User: The target is UPF0342 protein BT9727_0768 from Bacillus thuringiensis subsp. konkukian: MTKNIHDVAYELQKAIAENDDFKTLKESYAAVQADAASKNLFDEFRTMQLSLQQKMMQGQEITEEDNQQAQEVVVRIQQDAKITKLMETEQRLNVVIGDVNKIIMKPLEELYSAQQQA

The starting nanobody, numbered sequentially like the target, is: QLQLQESGPGLVKPSETLSLTCTVSGGSISSRNYAWGWIRQPPGKGLEWIGHIDSSGRPYYNPSLENRVTISVDTSKNQFSLKLSSVTAADTAVYYCARIFAFAGMPVLVNVRGQGTLVTVSS

In silico complex, binder last:
């Protein structure tokens, strides 16, 4: 028999932790947290995002007022160099994680594809 | 300057697949920190988020529609698309494509929206 699936998963976890995009993400996050103005703006943004997420999950309408408030915060986010760097590095890591997820899911996707052909 | 235009059939029969394409002009669909998505407004109702796809190609779908929705991107044509399978009369709506500002997979803002196209599901 071959490797235990959980042992392989921990090896993957270590590879992610050592990944250059992850290290850059950690540095970018720390830079935001170390600057009071950037930290406060980012916290405001995340609080707003969670509020809108709750409305969407409850099936509530996103109003024009909600969208205007979001626009005001997003304009400020886009002008903050530390936060925009953080968002850029998060996106790069998301590509890496997405690629890994596609690899992990491939056997299941192939099984369902074979079933539709049958 | 950035413009989005929906295209596709305005009439779809029940149980078939609704298929729409959004053409992006005045900007690149490959821009970072933006997502591309679809929203709809059924007659007499508010806007409903259908789903979006981020710049890495990862889709995020409304859980109530998840089993029926596919969003895909064609960067060579600067387009993205919606397929909604097994439609019923309840899927009759004005459909809008949109550029969405999102973070961590969750939409925050509909930044730019197309004009909308009415899709009627009828026998």
């Amino acid at each position: 028999m071959t490797k235990n699936i959980h042992d392989v998963a921990y090896e993957l976890q270590k590879a992610i932790a050592e990944n250059d995009d992850f290290k850059t993400l950690k540095e970018s996050y720390a830079a935001v947290q170390a600057d009071a103005a950037s930290k406060n703006l980012f916290d405001e943004f995340r609080t707003m995002q969670l509020s809108l997420q709750q409305k969407m999950m409850q099936g509530q309408e996103i109003t024009e007022e909600d969208n205007q408030q979001a626009q005001e915060v997003v304009v400020r986010i886009q002008q903050d160099a530390k936060i925009t760097k953080l968002m850029e590095t998060e996106q790069r890591l998301n590509v890496v994680i997405g690629d890994v997820n596609k690899i992990i899911m491939k056997p299941l996707e192939e099984l369902y594809s074979a079933q539709q052909q049958a | 300057q950035l413009q989005l235009q929906e295209s596709g059939p305005g009439l779809v029969k029940p149980s078939e697949t609704l298929s729409l394409t959004c053409t992006v002009s005045g900007g690149s669909i490959s821009s970072r920190n933006y997502a591309w998505g679809w929203i709809r407004q059924p007659p007499g109702k508010g806007l409903e988020w259908i789903g979006h796809i981020d710049s890495s190609g990862r889709p995020y779908y409304n859980p109530s529609l998840e089993n029926r929705v596919t969003i895909s991107v064609d960067t060579s044509k600067n387009q993205f698309s919606l397929k909604l399978s097994s439609v019923t009369a309840a899927d009759t709506a004005v459909y809008y494509c949109a550029r969405i500002f999102a973070f961590a997979g969750m939409p925050v803002l509909v930044n730019v929206r197309g004009q909308g196209t009415l899709v009627t599901v009828s026998s």

Advisor: Every structure and binding outcome here is computed rather than measured.

User: The first step combines p.Ser56Arg in the nanobody's CDR2 with p.Phe101Leu, p.Ala104Gly and p.Leu109Pro in CDR3. The starting design has no reliable placement on the target, so the old contacts are unknown. Is the prediction a gain, a loss or no change?

Advisor: A loss. The variant cannot be placed reliably either, so no contacts explain it and no single mutation can be blamed. The starting sequence remains the working design.

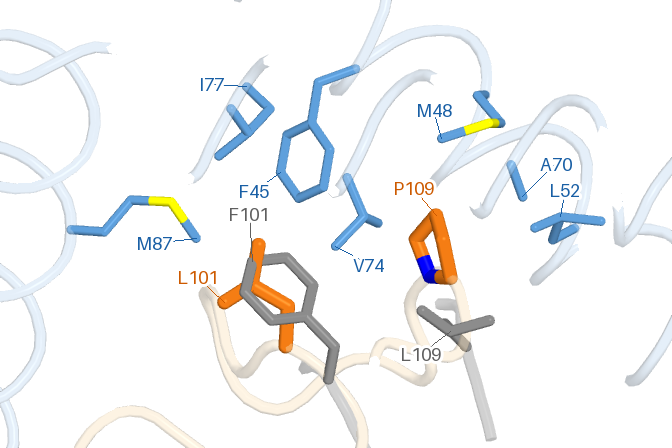
The p.Leu109Pro and p.Phe101Leu sites, with old side chains gray, new ones orange, and target residues including Phe45, Val74 and Met87 blue. These views use one predicted model apiece and draw its polar contacts as dashes; some don't hold up in repeat predictions, and the text doesn't count them.

User: Next is p.Leu109Tyr alone, with the leucine's contacts still unknown. Might this variant be expected to bind more poorly?

Advisor: No; it should bind better. The nanobody now has a credible pose, with its Tyr109 against target helix residues Ala70, Gln71 and Val74. The broad ring plausibly gives CDR3 a foothold there. The mutation enters the working design.

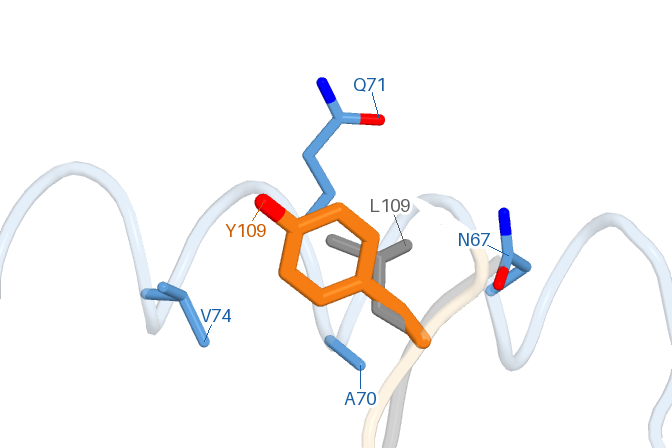
The p.Leu109Tyr site with target Asn67, Ala70, Gln71 and Val74.

User: In CDR3, p.Ala104Gly removes a methyl from a residue that only grazes target Arg46 and Glu90. Is it correct to expect this variant to outperform the working design?

Advisor: Incorrect; predicted performance is on par. Gly104 makes a backbone hydrogen bond to target Glu90, and binder Arg32 and Trp49 gain packing, but binder Phe103 stops resting on target Arg46 and Gln49. These changes may cancel. Alanine stays.

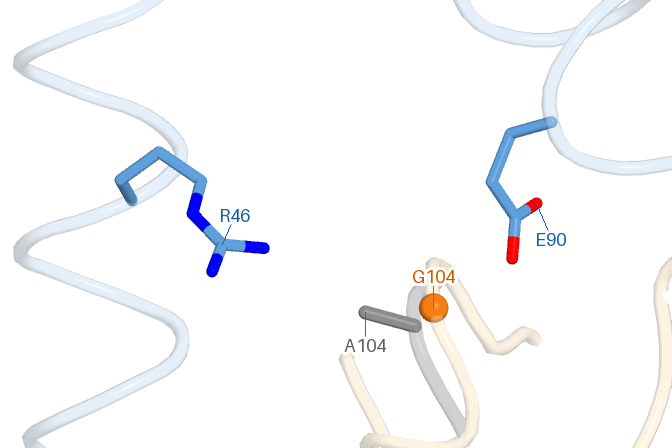
The p.Ala104Gly site with target Arg46 and Glu90.

User: Met106 in CDR3 lies against target Gln49 and Gln53, with a backbone hydrogen bond to Gln49. Gain, loss or no change from p.Met106Gly?

Advisor: A slight predicted gain, which is carried forward. Glycine keeps the backbone bond and gives up the packing, while binder Ser56 gains a backbone hydrogen bond to target Lys102. The methionine side chain seems dispensable, though the contacts do not clearly explain the improvement.

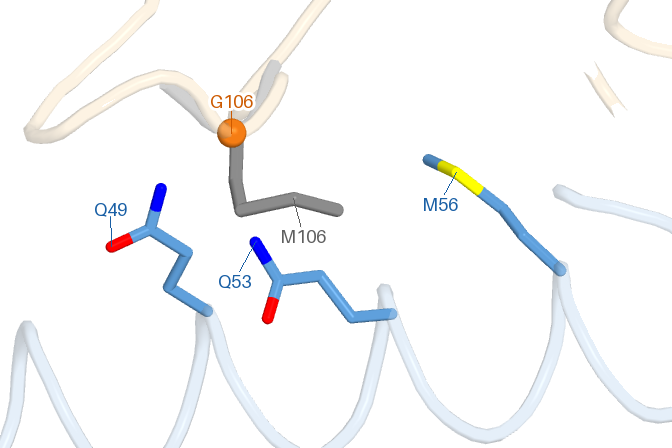
The p.Met106Gly site with target Gln49, Gln53 and Met56.

User: Now CDR3 takes p.Ile100Ala, p.Gly106Leu, p.Pro107Leu and p.Val110Ile together. Ile100 has no lasting target contact, Pro107 touches target Met56, and the backbones of Gly106 and Val110 hydrogen-bond to target Gln49 and Asn67, respectively. Might poorer binding be expected?

Advisor: No; it should bind better, and all four join the working design. Both backbone bonds survive, Leu107 still meets target Met56, and Ala100 remains out of steady contact. Leu106 restores packing against target Gln49 and Gln53, while binder Asn33 and Trp49 reach target Gln91 and Met57, respectively. More buried surface may explain the gain, but no one mutation can take the credit.

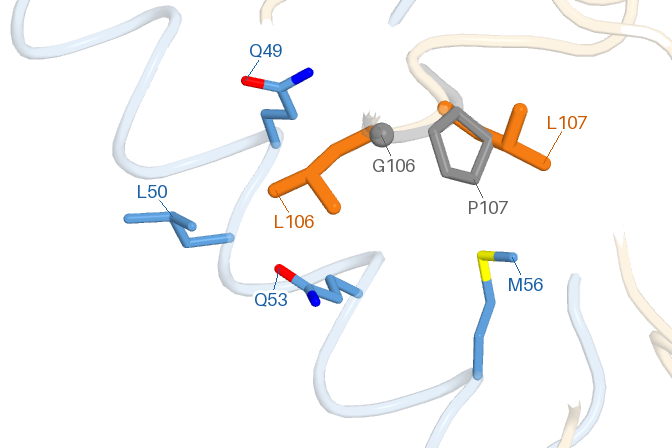
The p.Gly106Leu and p.Pro107Leu sites with target Gln49, Leu50, Gln53 and Met56.

User: In CDR1, p.Arg32Gly removes an arginine that leans on target Gln91 and sits near the like charge of target Arg92. Is it correct to say this variant should outperform the working design?

Advisor: Incorrect; the two are predicted to be level. Gly32 just brushes target Gln91, Asn94 and Val95. Relief from repulsion may be offset by lost packing. Arginine is retained.

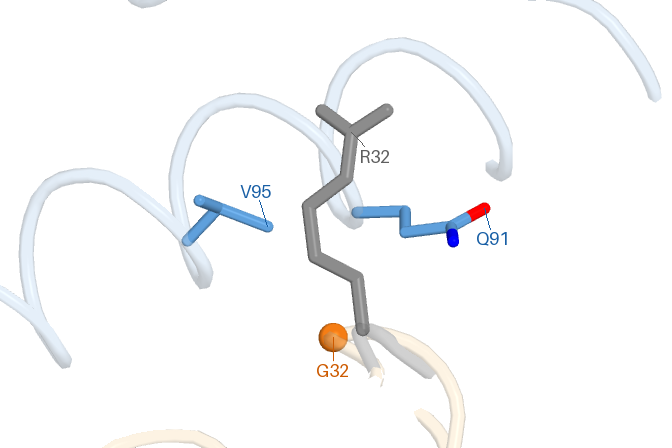
The p.Arg32Gly site with target Gln91 and Val95, the old binder overlaid on the new pose.

User: Pro59 in CDR2 makes no consistent target contact. Gain, loss or no change from p.Pro59Thr?

Advisor: No change is predicted. Threonine does not engage the target either, which probably explains the tolerance. The working design keeps proline.

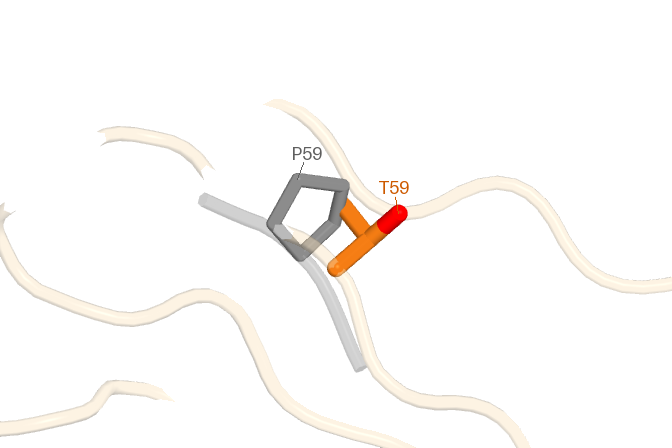
The p.Pro59Thr site, with no target residue near enough to draw.

User: Phe103 in CDR3 nestles among target Phe42, Phe45, Arg46, Met87 and Glu90, and its backbone hydrogen-bonds to target Gln49. Might p.Phe103Trp be expected to weaken binding?

Advisor: No; binding should be similar. Tryptophan keeps those contacts, reaches target Gln91 and hydrogen-bonds to the backbone of target Met87. This largely hydrophobic patch apparently accepts either aromatic ring, with no net benefit from the extra contacts. Phenylalanine stays.

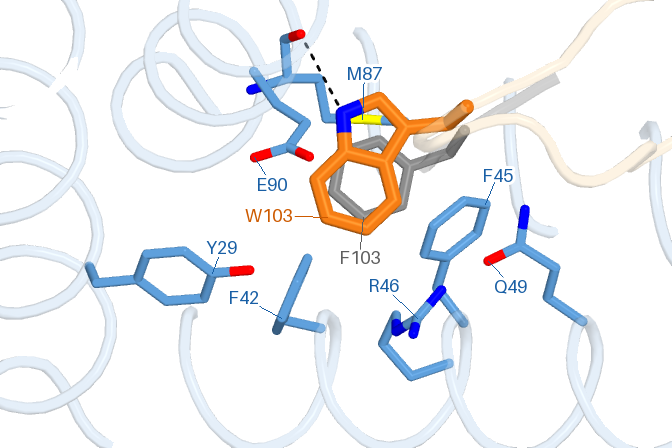
The p.Phe103Trp site with target residues including Phe42, Phe45, Met87 and Glu90.

User: This step combines p.Arg32Gly, p.Leu106Met, p.Leu107Pro and p.Tyr109Pro. Binder Arg32 touches target Gln91, Leu106 target Gln49 and Gln53, and Leu107 target Met56, while Tyr109 covers target Asn67, Ala70, Gln71 and Val74. Is it correct to expect better binding?

Advisor: Incorrect; it is predicted to underperform and is dropped. Gly32 and Pro107 make only glancing contacts, Met106 trades target Gln53 for Leu50, and Pro109 loses target Asn67. Binder Phe103 also loses its backbone bond to target Gln49, and binder Val108 leaves target Phe45. CDR3 may be seated less well, but the responsible mutation is not isolated.

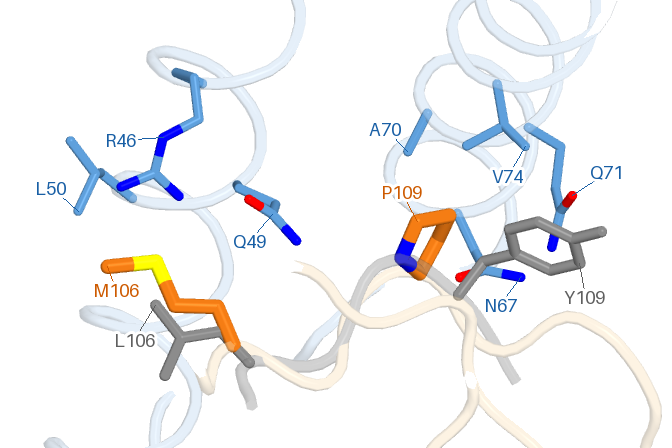
The p.Tyr109Pro and p.Leu106Met sites with target residues including Gln49, Leu50, Gln71 and Val74.

User: On its own, p.Leu107His replaces the CDR3 leucine resting on target Met56. Gain, loss or no change?

Advisor: A large predicted loss. The nanobody no longer has a dependable pose, so there are no new contacts to read. A polar imidazole is probably a poor substitute for leucine beside the greasy methionine, and may unsettle the whole loop. Leucine stays.

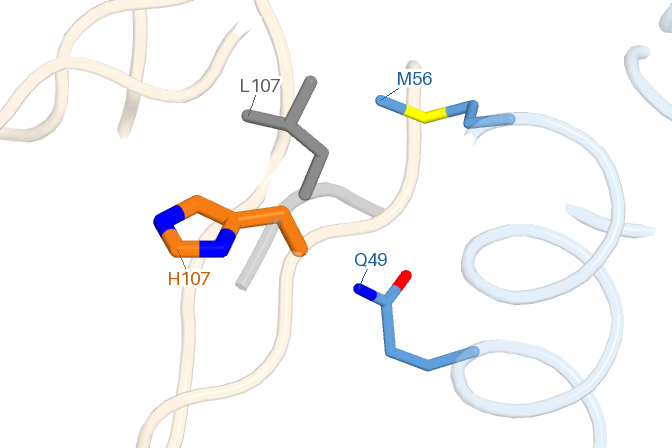
The p.Leu107His site with target Gln49 and Met56.

User: Next come p.Ser56Asn and p.Tyr61Trp in CDR2, with p.Leu107Tyr and p.Tyr109Ser. Binder Ser56 skims target Asn94, Gly98 and Lys102, and Tyr61 grazes target Met57. Leu107 rests on target Met56, and Tyr109 on the target helix from Asn67 to Val74. Might this variant be expected to bind more poorly?

Advisor: Yes, poorer binding is expected, despite new hydrogen bonds from Asn56 to the target's Asn94 backbone, Tyr107 to target Asn67, and Ser109 to target Gln71. Tyr107 keeps target Met56, but Ser109 misses target Val74, and neither binder Trp61 nor Trp49 holds target Met57. The polar bonds may not repay the lost hydrophobic contact, though the mutations cannot be separated. None is kept.

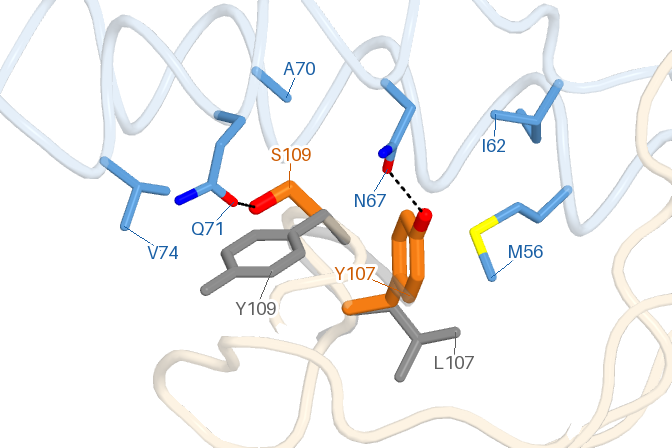
The p.Tyr109Ser and p.Leu107Tyr sites with target residues including Met56, Asn67, Gln71 and Val74.

User: Asn33 in CDR1 sits against target Gln91. Is it correct to say the p.Asn33Thr variant should outperform the working design?

Advisor: Incorrect; computed performance is on par. Threonine scarcely reaches target Gln91, but binder Arg32 gains a backbone hydrogen bond to it, perhaps compensating. Asparagine remains.

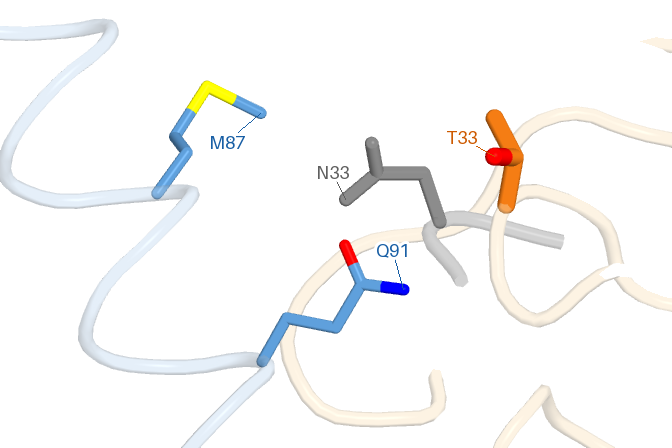
The p.Asn33Thr site with target Met87 and Gln91.

User: Now p.Asp54His and p.Ser56Gln in CDR2 accompany p.Leu107Ser and p.Tyr109Gln. Both old CDR2 residues lightly touch the target around Asn94, while Leu107 covers target Met56 and Tyr109 spans target Asn67 to Val74. Gain, loss or no change?

Advisor: A predicted loss, with a shifted pose. His54, Gln56 and Ser107 have no stable target contacts, and Gln109 retains only target Ala70 and Gln71. Polar replacements beside target Met56 and Val74 are a plausible cause, although the CDR2 mutations may contribute. The working design is unchanged.

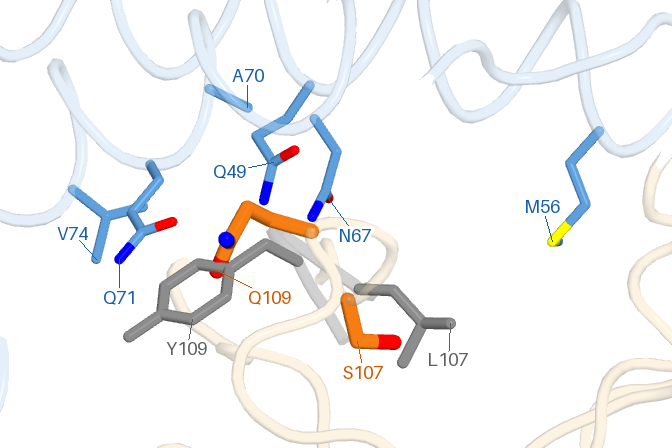
The p.Tyr109Gln and p.Leu107Ser sites with target residues including Met56, Ala70, Gln71 and Val74.

User: This step is p.Tyr109Pro alone, replacing the ring that lies on target Asn67, Ala70, Gln71 and Val74. Might poorer binding be expected?

Advisor: No; it should bind better, and it becomes the working design. The pose shifts, bringing Pro109 onto target Met56. Binder Phe101 gains packing against target Phe45 and Gln78, and the backbone of framework Gly46 hydrogen-bonds to target Glu61, though binder Phe103 leaves target Arg46.

Proline restricts the backbone and may favor a loop shape that fits better. Both earlier variants with Pro109 fare worse in the predictions, but they carry Pro107 among other differences, so the benefit seems to depend on the surrounding sequence.

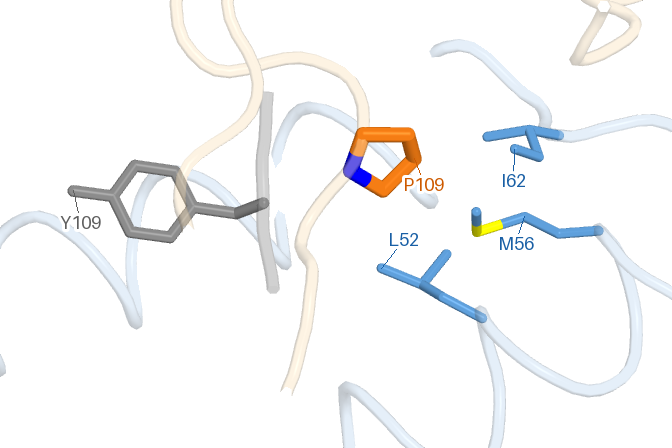
The p.Tyr109Pro site with target Leu52, Met56 and Ile62, the old binder overlaid on the new pose.

User: Which design is best overall?

Advisor: The one carrying p.Ile100Ala, p.Met106Leu, p.Pro107Leu, p.Leu109Pro and p.Val110Ile relative to the start. It is predicted to bind far better than the starting design, with moderate confidence in its interface. Its sequence is: QLQLQESGPGLVKPSETLSLTCTVSGGSISSRNYAWGWIRQPPGKGLEWIGHIDSSGRPYYNPSLENRVTISVDTSKNQFSLKLSSVTAADTAVYYCARAFAFAGLLVPINVRGQGTLVTVSS

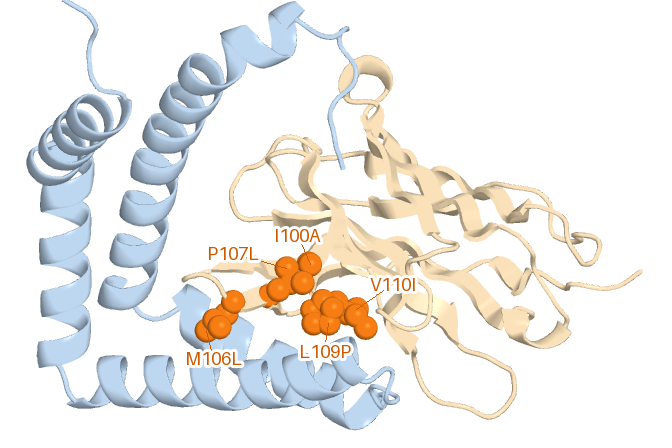
The final complex, with the target pale blue, the nanobody pale orange and side chains differing from the start as orange spheres.

User: What does this target want from a binder?

Advisor: The predictions favor a hydrophobic CDR3 laid against its helices. Binder Phe101, Phe103, Leu106 and Val108 gather around target Phe45, with both aromatics also reaching target Met87. Tryptophan serves about equally at 103. Leucine is favored at binder position 107, although its final contact is a backbone hydrogen bond to target Gln49. In that setting, proline is preferred to tyrosine at 109, joining framework Trp49 on target Met56.

Polar contacts surround this core: the backbone of binder Ala104 bonds to target Glu90, binder Asn111 and the Ile110 backbone to target Gln71, and binder Asn33 to target Gln91. Framework Gly46 and Leu47 hold the target loop at Glu61 and Ile62, and binder Arg113 forms a salt bridge with target Glu64.

The single mutations tried at binder positions 32, 33, 59 and 104 make little difference. The predictions argue most clearly against histidine at 107 and, less certainly, against making 107 and 109 both polar, even when that adds hydrogen bonds.